The target is the molybdopterin synthase sulfur carrier subunit from *Bemisia tabaci*, a small protein of the family whose C-terminal Gly-Gly tail carries sulfur for molybdenum cofactor synthesis.

Target sequence: MMKARAVISISGAKDLSGEKETQIIVPSSVSRQDLLKDLVSRFSLQAIESIITLAVNEEYILDAEEINLKNGDQLAIIPPLSGG

The binder is a 93-residue helical minibinder.

Starting binder sequence: SPQEELNRRRRSTLEGNFDILMELFRAFRRHFEKRGVGPEAVRQLAALRREALRIKDAAMRDPGLLESALARGHEIYSRVMAIAGRAPARAAQ

In silico complex, binder last:
């Protein structure tokens, strides 16, 4: 099994459609770094790539972790604070 | 008026920023608790979360506190990241 259908959100931001959550197909086994590069590309987040916090099922993912995803898993992109 | 527009913008930013902080508190607390490590880190996160909620509540009732609440939110964010062992990439250099 090589892919998973995950539910993804971006905290504190609106996507282009105004939706808070959407479904995304991602590899079911992937490094944090590779997953982040994929998400940054898909959601045009290059400006904050180095300072994003990534969570899976409400748990912070360490920089060096391998991630195993199942259908229905929750991905959260947690950006830095806005300056105001 | 210009002041009312500024307050509206600051409130909107404060709401988004503090939503982000709540997500970080939850994600890092769950991380430490699941691994059974860092009871001091969990206590520190809980104290910062209580402070963040207090500051947000006060600033929502008093526009004169919005600017300081935004600034304090950034300081809290930095402390949360330090507890998690993550310094901002440019601040670490």
């Amino acid at each position: 099994m090589m892919k998973a259908r995950a539910v993804i959100s971006i905290s504190g931001a609106k996507d282009l459609s105004g939706e808070k959550e959407t479904q995304i197909i991602v590899p079911s086994s992937v490094s944090r770094q590779d997953l982040l590069k994929d998400l940054v590309s898909r959601f045009s987040l290059q400006a904050i790539e180095s300072i994003i916090t990534l969570a899976v099922n409400e748990e912070y993912i360490l920089d060096a972790e391998e991630i195993n995803l199942k259908n229905g898993d929750q991905l959260a992109i947690i950006p830095p604070l806005s300056g105001g | 008026s210009p002041q009312e527009e500024l307050n509206r913008r600051r409130r909107s930013t404060l709401e988004g920023n503090f939503d982000i902080l709540m997500e970080l508190f939850r994600a890092f607390r769950r991380h430490f608790e699941k691994r059974g490590v860092g009871p001091e880190a969990v206590r520190q996160l809980a104290a910062l979360r209580r402070e963040a909620l207090r500051i947000k509540d006060a600033a929502m009732r008093d526009p004169g506190l919005l600017e300081s609440a935004l600034a304090r939110g950034h300081e809290i964010y930095s402390r949360v990241m330090a507890i998690a062992g993550r310094a901002p990439a440019r601040a670490a250099q």

Everything here, structures and outcomes alike, is computed; nothing has been measured.

In the starting model, helix 1 of the binder does most of the work. Near its beginning, Thr13, Asn17 and Ile20 meet the target's C-terminal segment around Leu81 and Ser82, with Ile20 also reaching Ser11 and Gly12. In the middle, Glu23 and Leu24 lie over the strand residues Thr53 and Ile78. Further along, Ala27, Phe28 and His31 gather around the target's Tyr60, and Ala27 shares a backbone-to-backbone hydrogen bond with it. Arg30, Lys34 and Arg35 face an acidic patch: Glu58, Glu59 and Glu65. Helix 3 adds His74 and Tyr77 against Pro80 and Leu81. This design is the first baseline.

## Trial 1: Glu23Asp

The mutation Glu23Asp, in the middle of helix 1, is expected to help, and it enters the baseline. Glu23 rests against the target's Ile78 and has no polar partner. Asp23 keeps that contact and adds a hydrogen bond to Ser11. The likely reason is that the shorter acid suits this spot, satisfying a polar neighbor while staying close to Ile78.

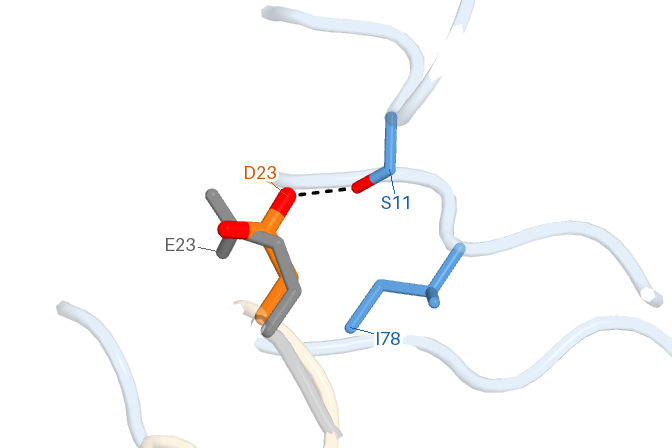
Close-up of Glu23Asp with the target's Ser11 and Ile78; the old side chain is gray, the new one orange and the target's residues blue. In every panel, a dashed line is a polar contact in that particular model; the discussion ignores those that don't recur across predictions.

## Trial 2: Arg35Glu

Arg35Glu reverses a charge at the far end of the helix 1 contact surface, yet computed binding stays about level. The baseline is unchanged. Arg35 forms a salt bridge with the target's Glu65; Glu35 loses it and sits near Glu59, a like charge. On charge alone a loss would be expected, so this salt bridge probably contributes little to the prediction.

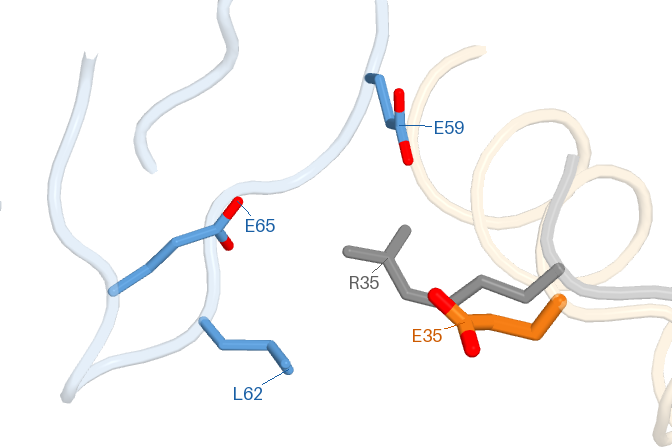
Close-up of Arg35Glu with the target's Glu59, Leu62 and Glu65.

## Trial 3: Asn17Gln + Arg26Ser + Met81Leu

With Asn17Gln and Arg26Ser on helix 1 and Met81Leu on helix 3, computed binding goes down, and the baseline stands. Asn17 hydrogen-bonds to the backbone of the target's Ser82 and touches Leu81; Gln17 keeps only Leu81. Arg26 pairs with Glu58, whereas the short, uncharged Ser26 has almost no contact there. Residue 81 has little to do with the target in either form. The lost polar and charged contacts may both matter, but the trial cannot separate them.

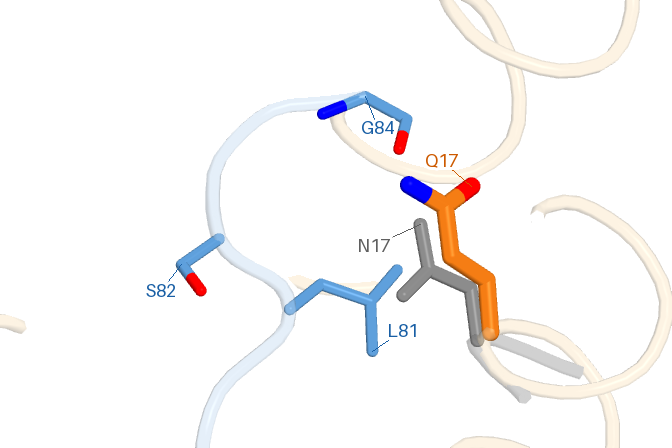
Close-up of Asn17Gln with the target's Leu81, Ser82 and Gly84.

## Trial 4: Ser12Thr + Gly73Ala + Gly85Ala

Ser12Thr, Gly73Ala and Gly85Ala together leave computed binding essentially where it was, so none is carried forward. All three positions lie at or beyond the margin of the interface. Ser12 grazes the target's Lys14 and Thr12 does not; residue 73 comes only lightly near Leu81 as either Gly or Ala; residue 85 has no steady target contact before or after. Such small changes in such marginal places plausibly have little to act on.

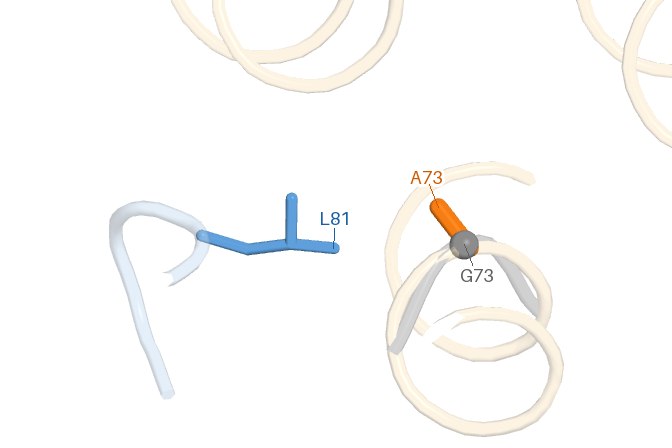
Close-up of Gly73Ala with the target's Leu81.

## Trial 5: Ala27Thr

Ala27Thr, in the center of helix 1, is expected to hurt, and the baseline keeps its alanine. Ala27 sits against the target's Tyr60 and shares the backbone hydrogen bond with it. Thr27 still touches Tyr60 and gains Glu59, but that hydrogen bond disappears, and His31 loses its contact with Leu62. The added bulk probably disturbs a close fit.

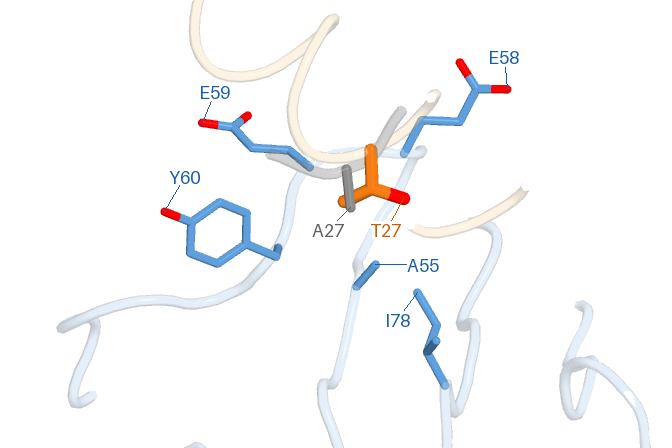
Close-up of Ala27Thr with the target's Ala55, Glu58, Glu59, Tyr60 and Ile78.

## Trial 6: Ala27Trp

Ala27Trp puts the largest natural side chain at the same position, and computed binding drops sharply. The baseline remains. The model no longer settles on a reliable placement for the binder, so there are no new contacts to interpret. Size is again the plausible culprit: a position that contacts Tyr60 through a small alanine seems to have no room for an indole.

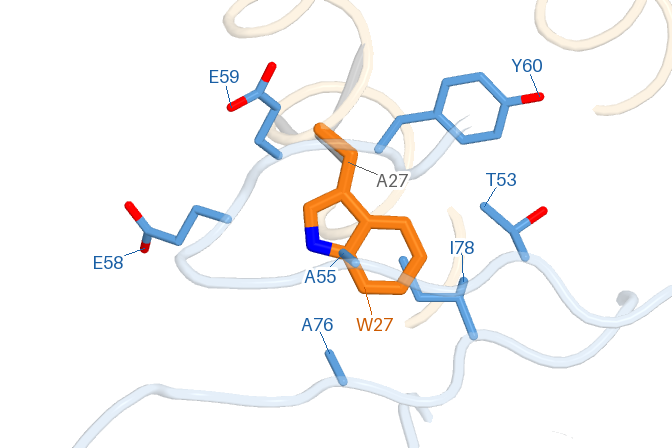
Close-up of Ala27Trp, laid onto the earlier design's pose, with the target's Thr53, Ala55, Glu58, Glu59, Tyr60, Ala76 and Ile78.

## Trial 7: Leu24Glu + Arg26Tyr + Phe28Tyr

Leu24Glu, Arg26Tyr and Phe28Tyr, all on helix 1, are together expected to hurt badly, and none is kept. In the baseline, Leu24 covers the target's Thr53 and Ile78, Arg26 pairs with Glu58, and Phe28 lies against Tyr60. The triple mutant has no trustworthy pose, so its contacts cannot be compared. Placing a charge where Leu24 meets Ile78 is a likely problem, though the other two mutations may share the blame.

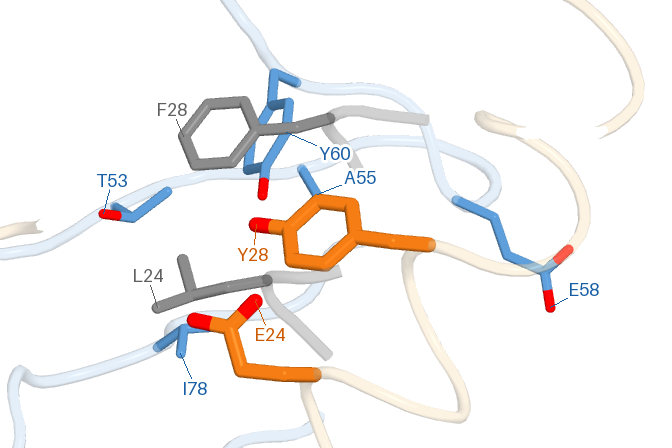
Close-up of Leu24Glu and Phe28Tyr with the target's Thr53, Ala55, Glu58, Tyr60 and Ile78.

## Trial 8: Ala27Tyr

For Ala27Tyr, computed binding goes down by a large margin, and Ala27 stays in the baseline. Here the model does offer a pose, but a shifted one. Tyr27 rests on the target's Ala55 and Ala76 instead of Tyr60, and the backbone hydrogen bond is gone. Asp23 loses Ile78, Leu24 loses Thr53 and Arg30 loses Glu59. The bulky ring appears to gain its own contacts at the expense of its neighbors'.

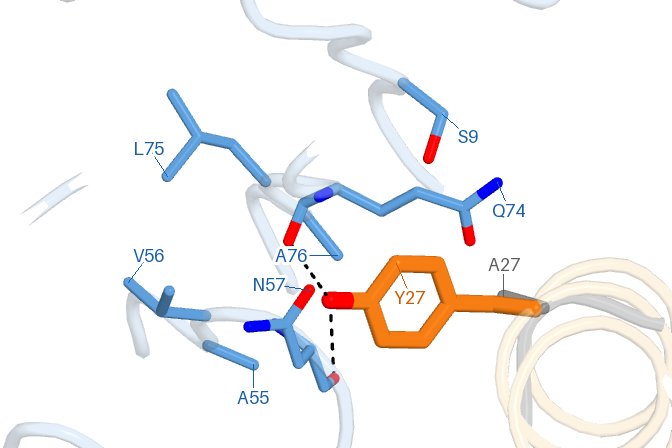
Close-up of Ala27Tyr, with the old binder laid onto the new pose, and the target's Ser9, Ala55, Val56, Asn57, Gln74, Leu75 and Ala76.

## Trial 9: Tyr77Phe

Tyr77Phe, on helix 3, removes a single hydroxyl and is expected to hurt severely. The baseline keeps Tyr77. Both side chains rest against the target's Pro80 and Leu81, so the contacts do not explain the size of the drop. The hydroxyl is the only chemical difference, which suggests that its polarity matters here, but the model shows no partner for it.

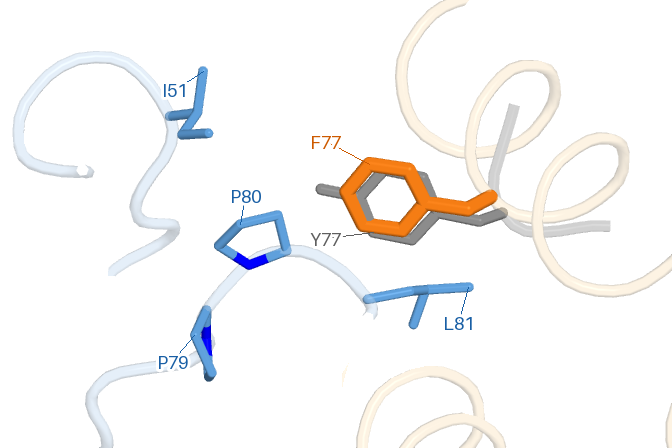
Close-up of Tyr77Phe with the target's Ile51, Pro79, Pro80 and Leu81.

## Trial 10: Asp19Glu + His31Phe + Gly85Ala

The combination of Asp19Glu and His31Phe on helix 1 with Gly85Ala on helix 3 is expected to help, and all three mutations join the baseline. Asp19 has only faint contact with the target's Gly12 and Lys20. The longer Glu19 touches Ser11 and Gly12, hydrogen-bonds to the backbone of Gly12 and forms a salt bridge with Lys20. Phe31 keeps His31's contacts with Tyr60 and Leu62, residue 85 still has none, and Pro88 now reaches Leu62. Glu19's added reach is an attractive explanation, but the gain belongs to the set.

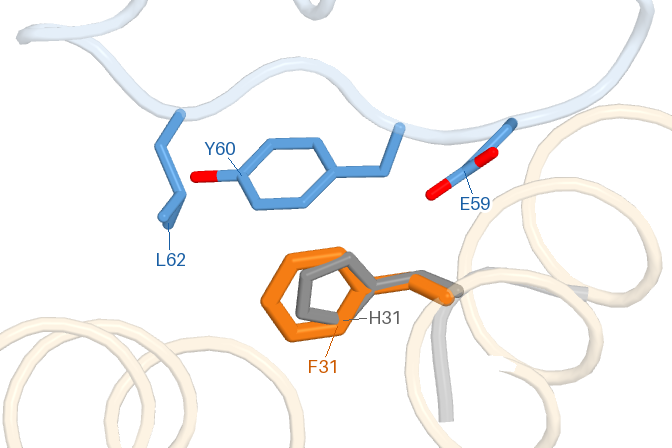
Close-up of His31Phe with the target's Glu59, Tyr60 and Leu62.

## Trial 11: Ser12Ala + Ile20Thr + Lys34Tyr

Ser12Ala, Ile20Thr and Lys34Tyr, all on helix 1, send computed binding down steeply, and the baseline holds. Ile20 nestles among the target's Ser11, Gly12, Pro79 and Leu81; Thr20 retains only Leu81. Lys34 gives up its salt bridge with Glu59, and Tyr34 has little contact in its place. Glu19 also loses its hydrogen bond to Gly12, while residue 12 is away from the target throughout. Losing greasy surface at position 20 probably costs a good deal, but its share is not isolated.

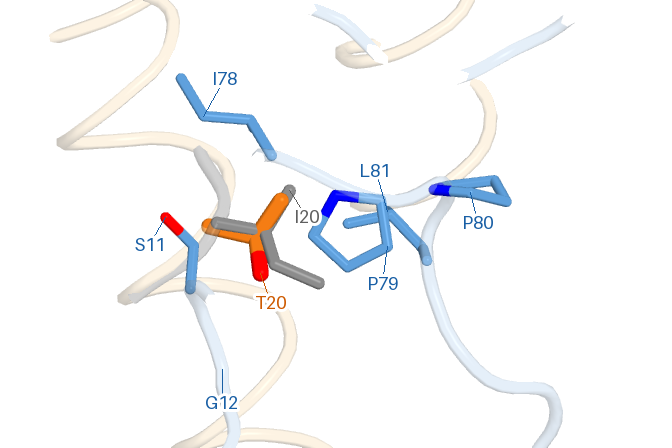
Close-up of Ile20Thr with the target's Ser11, Gly12, Ile78, Pro79, Pro80 and Leu81.

## Trial 12: Pro88Ile

Pro88Ile, toward the end of helix 3, is expected to help, and Ile88 becomes part of the baseline. Pro88 touches only the target's Leu62, while Ile88 touches both Leu62 and Tyr60. The likely benefit is simple: a larger hydrophobic side chain covers more of a hydrophobic patch that Phe31 already shares.

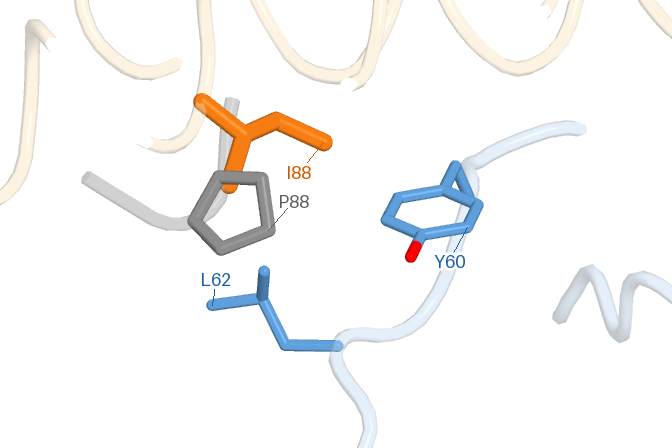
Close-up of Pro88Ile with the target's Tyr60 and Leu62.

## Trial 13: Gly16Glu

Gly16Glu, near the start of helix 1, makes no real difference to computed binding, and Gly16 stays. Glycine is only lightly in touch with the target's Gly12; Glu16 makes a fuller contact with it. The new side chain finds no charged partner, which may be why the extra contact brings no predicted gain.

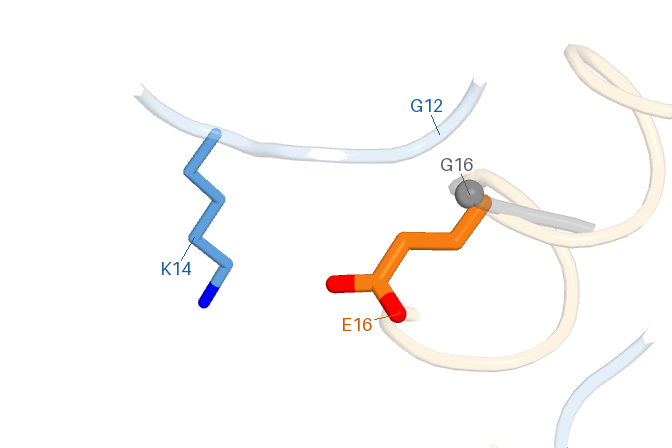
Close-up of Gly16Glu with the target's Gly12 and Lys14.

## Trial 14: Gly16Thr + Phe31Met + His74Phe

Gly16Thr and Phe31Met on helix 1, joined by His74Phe on helix 3, are expected to hurt a great deal. The baseline does not change. Thr16 gains contact with the target's Gly12, but Ile20 loses its own. Met31 trades Leu62 for Glu59 while holding Tyr60. Phe74 touches Leu81, Ser82 and Gly83, yet cannot replace His74's side-chain hydrogen bond to the backbone of Ser82. That lost polar contact may weigh heavily, though three mutations are entangled.

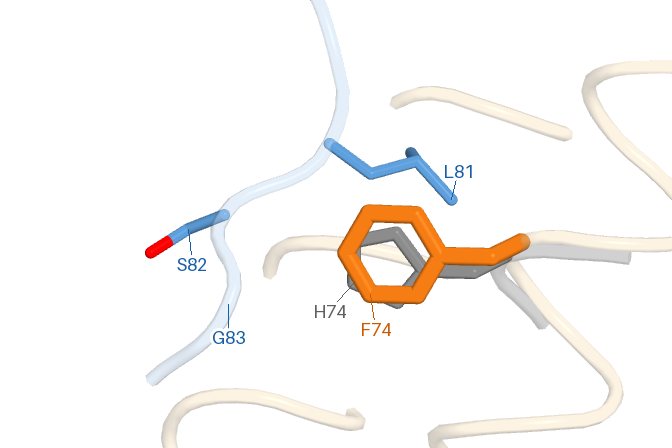
Close-up of His74Phe with the target's Leu81, Ser82 and Gly83.

## Trial 15: Asp23Tyr + Phe28Tyr + Ile88Trp

With Asp23Tyr, Phe28Tyr and Ile88Trp, computed binding falls far below the baseline, which stays in place. Tyr23 spreads over the target's Ala55, Glu58, Ala76 and Ile78 but gives up Asp23's hydrogen bond to Ser11. Tyr28 still meets Tyr60, and Trp88 still meets Tyr60 and Leu62. Meanwhile, Glu19 loses Gly12 and Ile20 loses Ser11. More aromatic surface does not compensate, perhaps because its bulk upsets neighboring contacts.

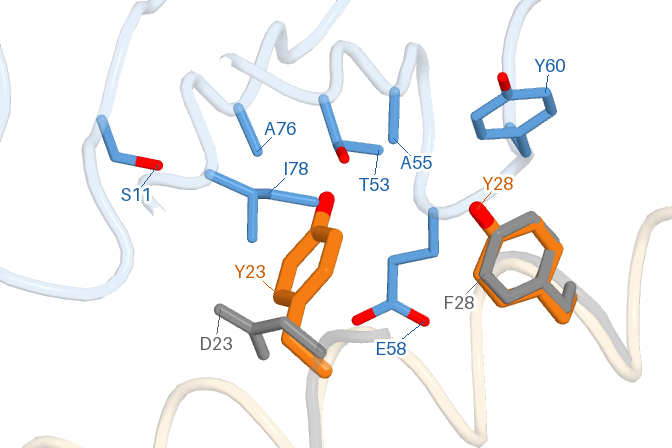
Close-up of Asp23Tyr and Phe28Tyr with the target's Ser11, Thr53, Ala55, Glu58, Tyr60, Ala76 and Ile78.

## Trial 16: Arg26Glu + Arg30Lys + Phe31Tyr

Arg26Glu, Arg30Lys and Phe31Tyr, along helix 1, are expected to hurt, and the baseline is retained. Glu26 faces the target's Glu58, turning a salt bridge into a meeting of like charges. Lys30 keeps its salt bridge with Glu58 and gains a hydrogen bond to the backbone of Asn57. Tyr31 keeps Tyr60 but loses Leu62. The charge clash at position 26 is the clearest candidate, not a proven cause.

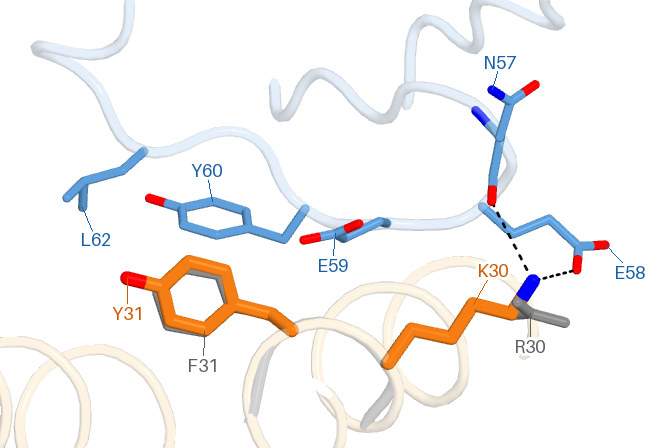
Close-up of Arg30Lys and Phe31Tyr with the target's Asn57, Glu58, Glu59, Tyr60 and Leu62.

## Trial 17: Ile20Leu + Phe28Glu + Lys34Arg

Ile20Leu, Phe28Glu and Lys34Arg, again on helix 1, bring a large predicted loss, and none is adopted. The model finds no dependable pose, so individual contacts cannot be followed. Ile20Leu and Lys34Arg preserve the general character of their side chains. Phe28Glu does not: it replaces an aromatic ring near Tyr60 with a negative charge in an acidic neighborhood, which makes it the likeliest source of trouble.

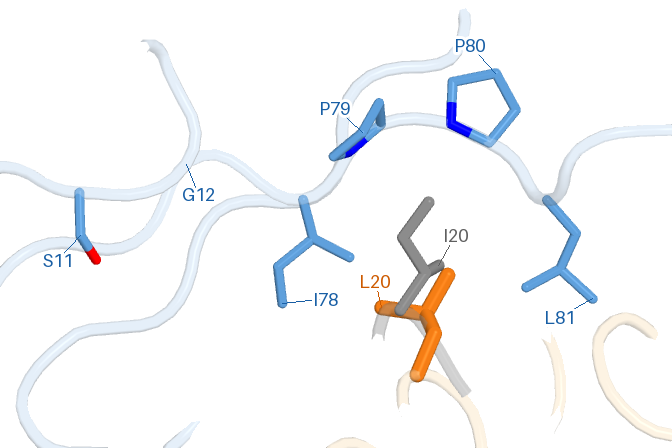
Close-up of Ile20Leu with the target's Ser11, Gly12, Ile78, Pro79, Pro80 and Leu81.

## The final design

The best design is the baseline from trial 12. It differs from the start by Asp19Glu, Glu23Asp, His31Phe, Gly85Ala and Pro88Ile, and its computed binding is far better.

Final binder sequence: SPQEELNRRRRSTLEGNFEILMDLFRAFRRFFEKRGVGPEAVRQLAALRREALRIKDAAMRDPGLLESALARGHEIYSRVMAIAARAIARAAQ

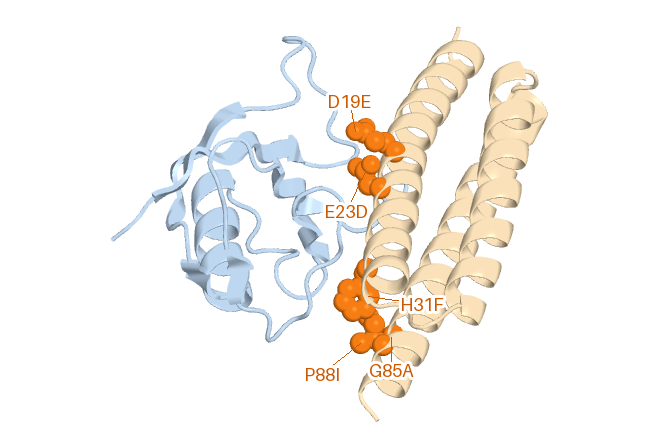
The whole final complex, with the target pale blue, the binder pale orange and the side chains that differ from the start as orange spheres.

## What this target wants from a binder

The predictions favor a small residue at position 27: Thr, Trp and Tyr each hurt there on their own. They favor Asp at 23, within reach of the target's Ser11, and Tyr at 77, where even Phe does badly. At 88, Ile beats Pro beside Tyr60 and Leu62.

Other lessons are less certain because mutations came together. Hydrophobic residues look suitable at 20, 24, 28 and 31, as Ile, Leu, Phe and Phe; every set replacing one of these lost ground. Glu19 arrived in a favorable set. Asn17 and His74 appear useful for their hydrogen bonds to the Ser82 backbone, and Arg26 for its pairing with Glu58. Arg30 and Lys34 also suit the acidic patch, though their replacements were never tested alone.

Not every contact counts equally: reversing the charge at 35 or filling position 16 with Glu changes little. What to avoid is bulk at 27, and probably negative charge facing Glu58 or buried polarity near Ile78 and Tyr60.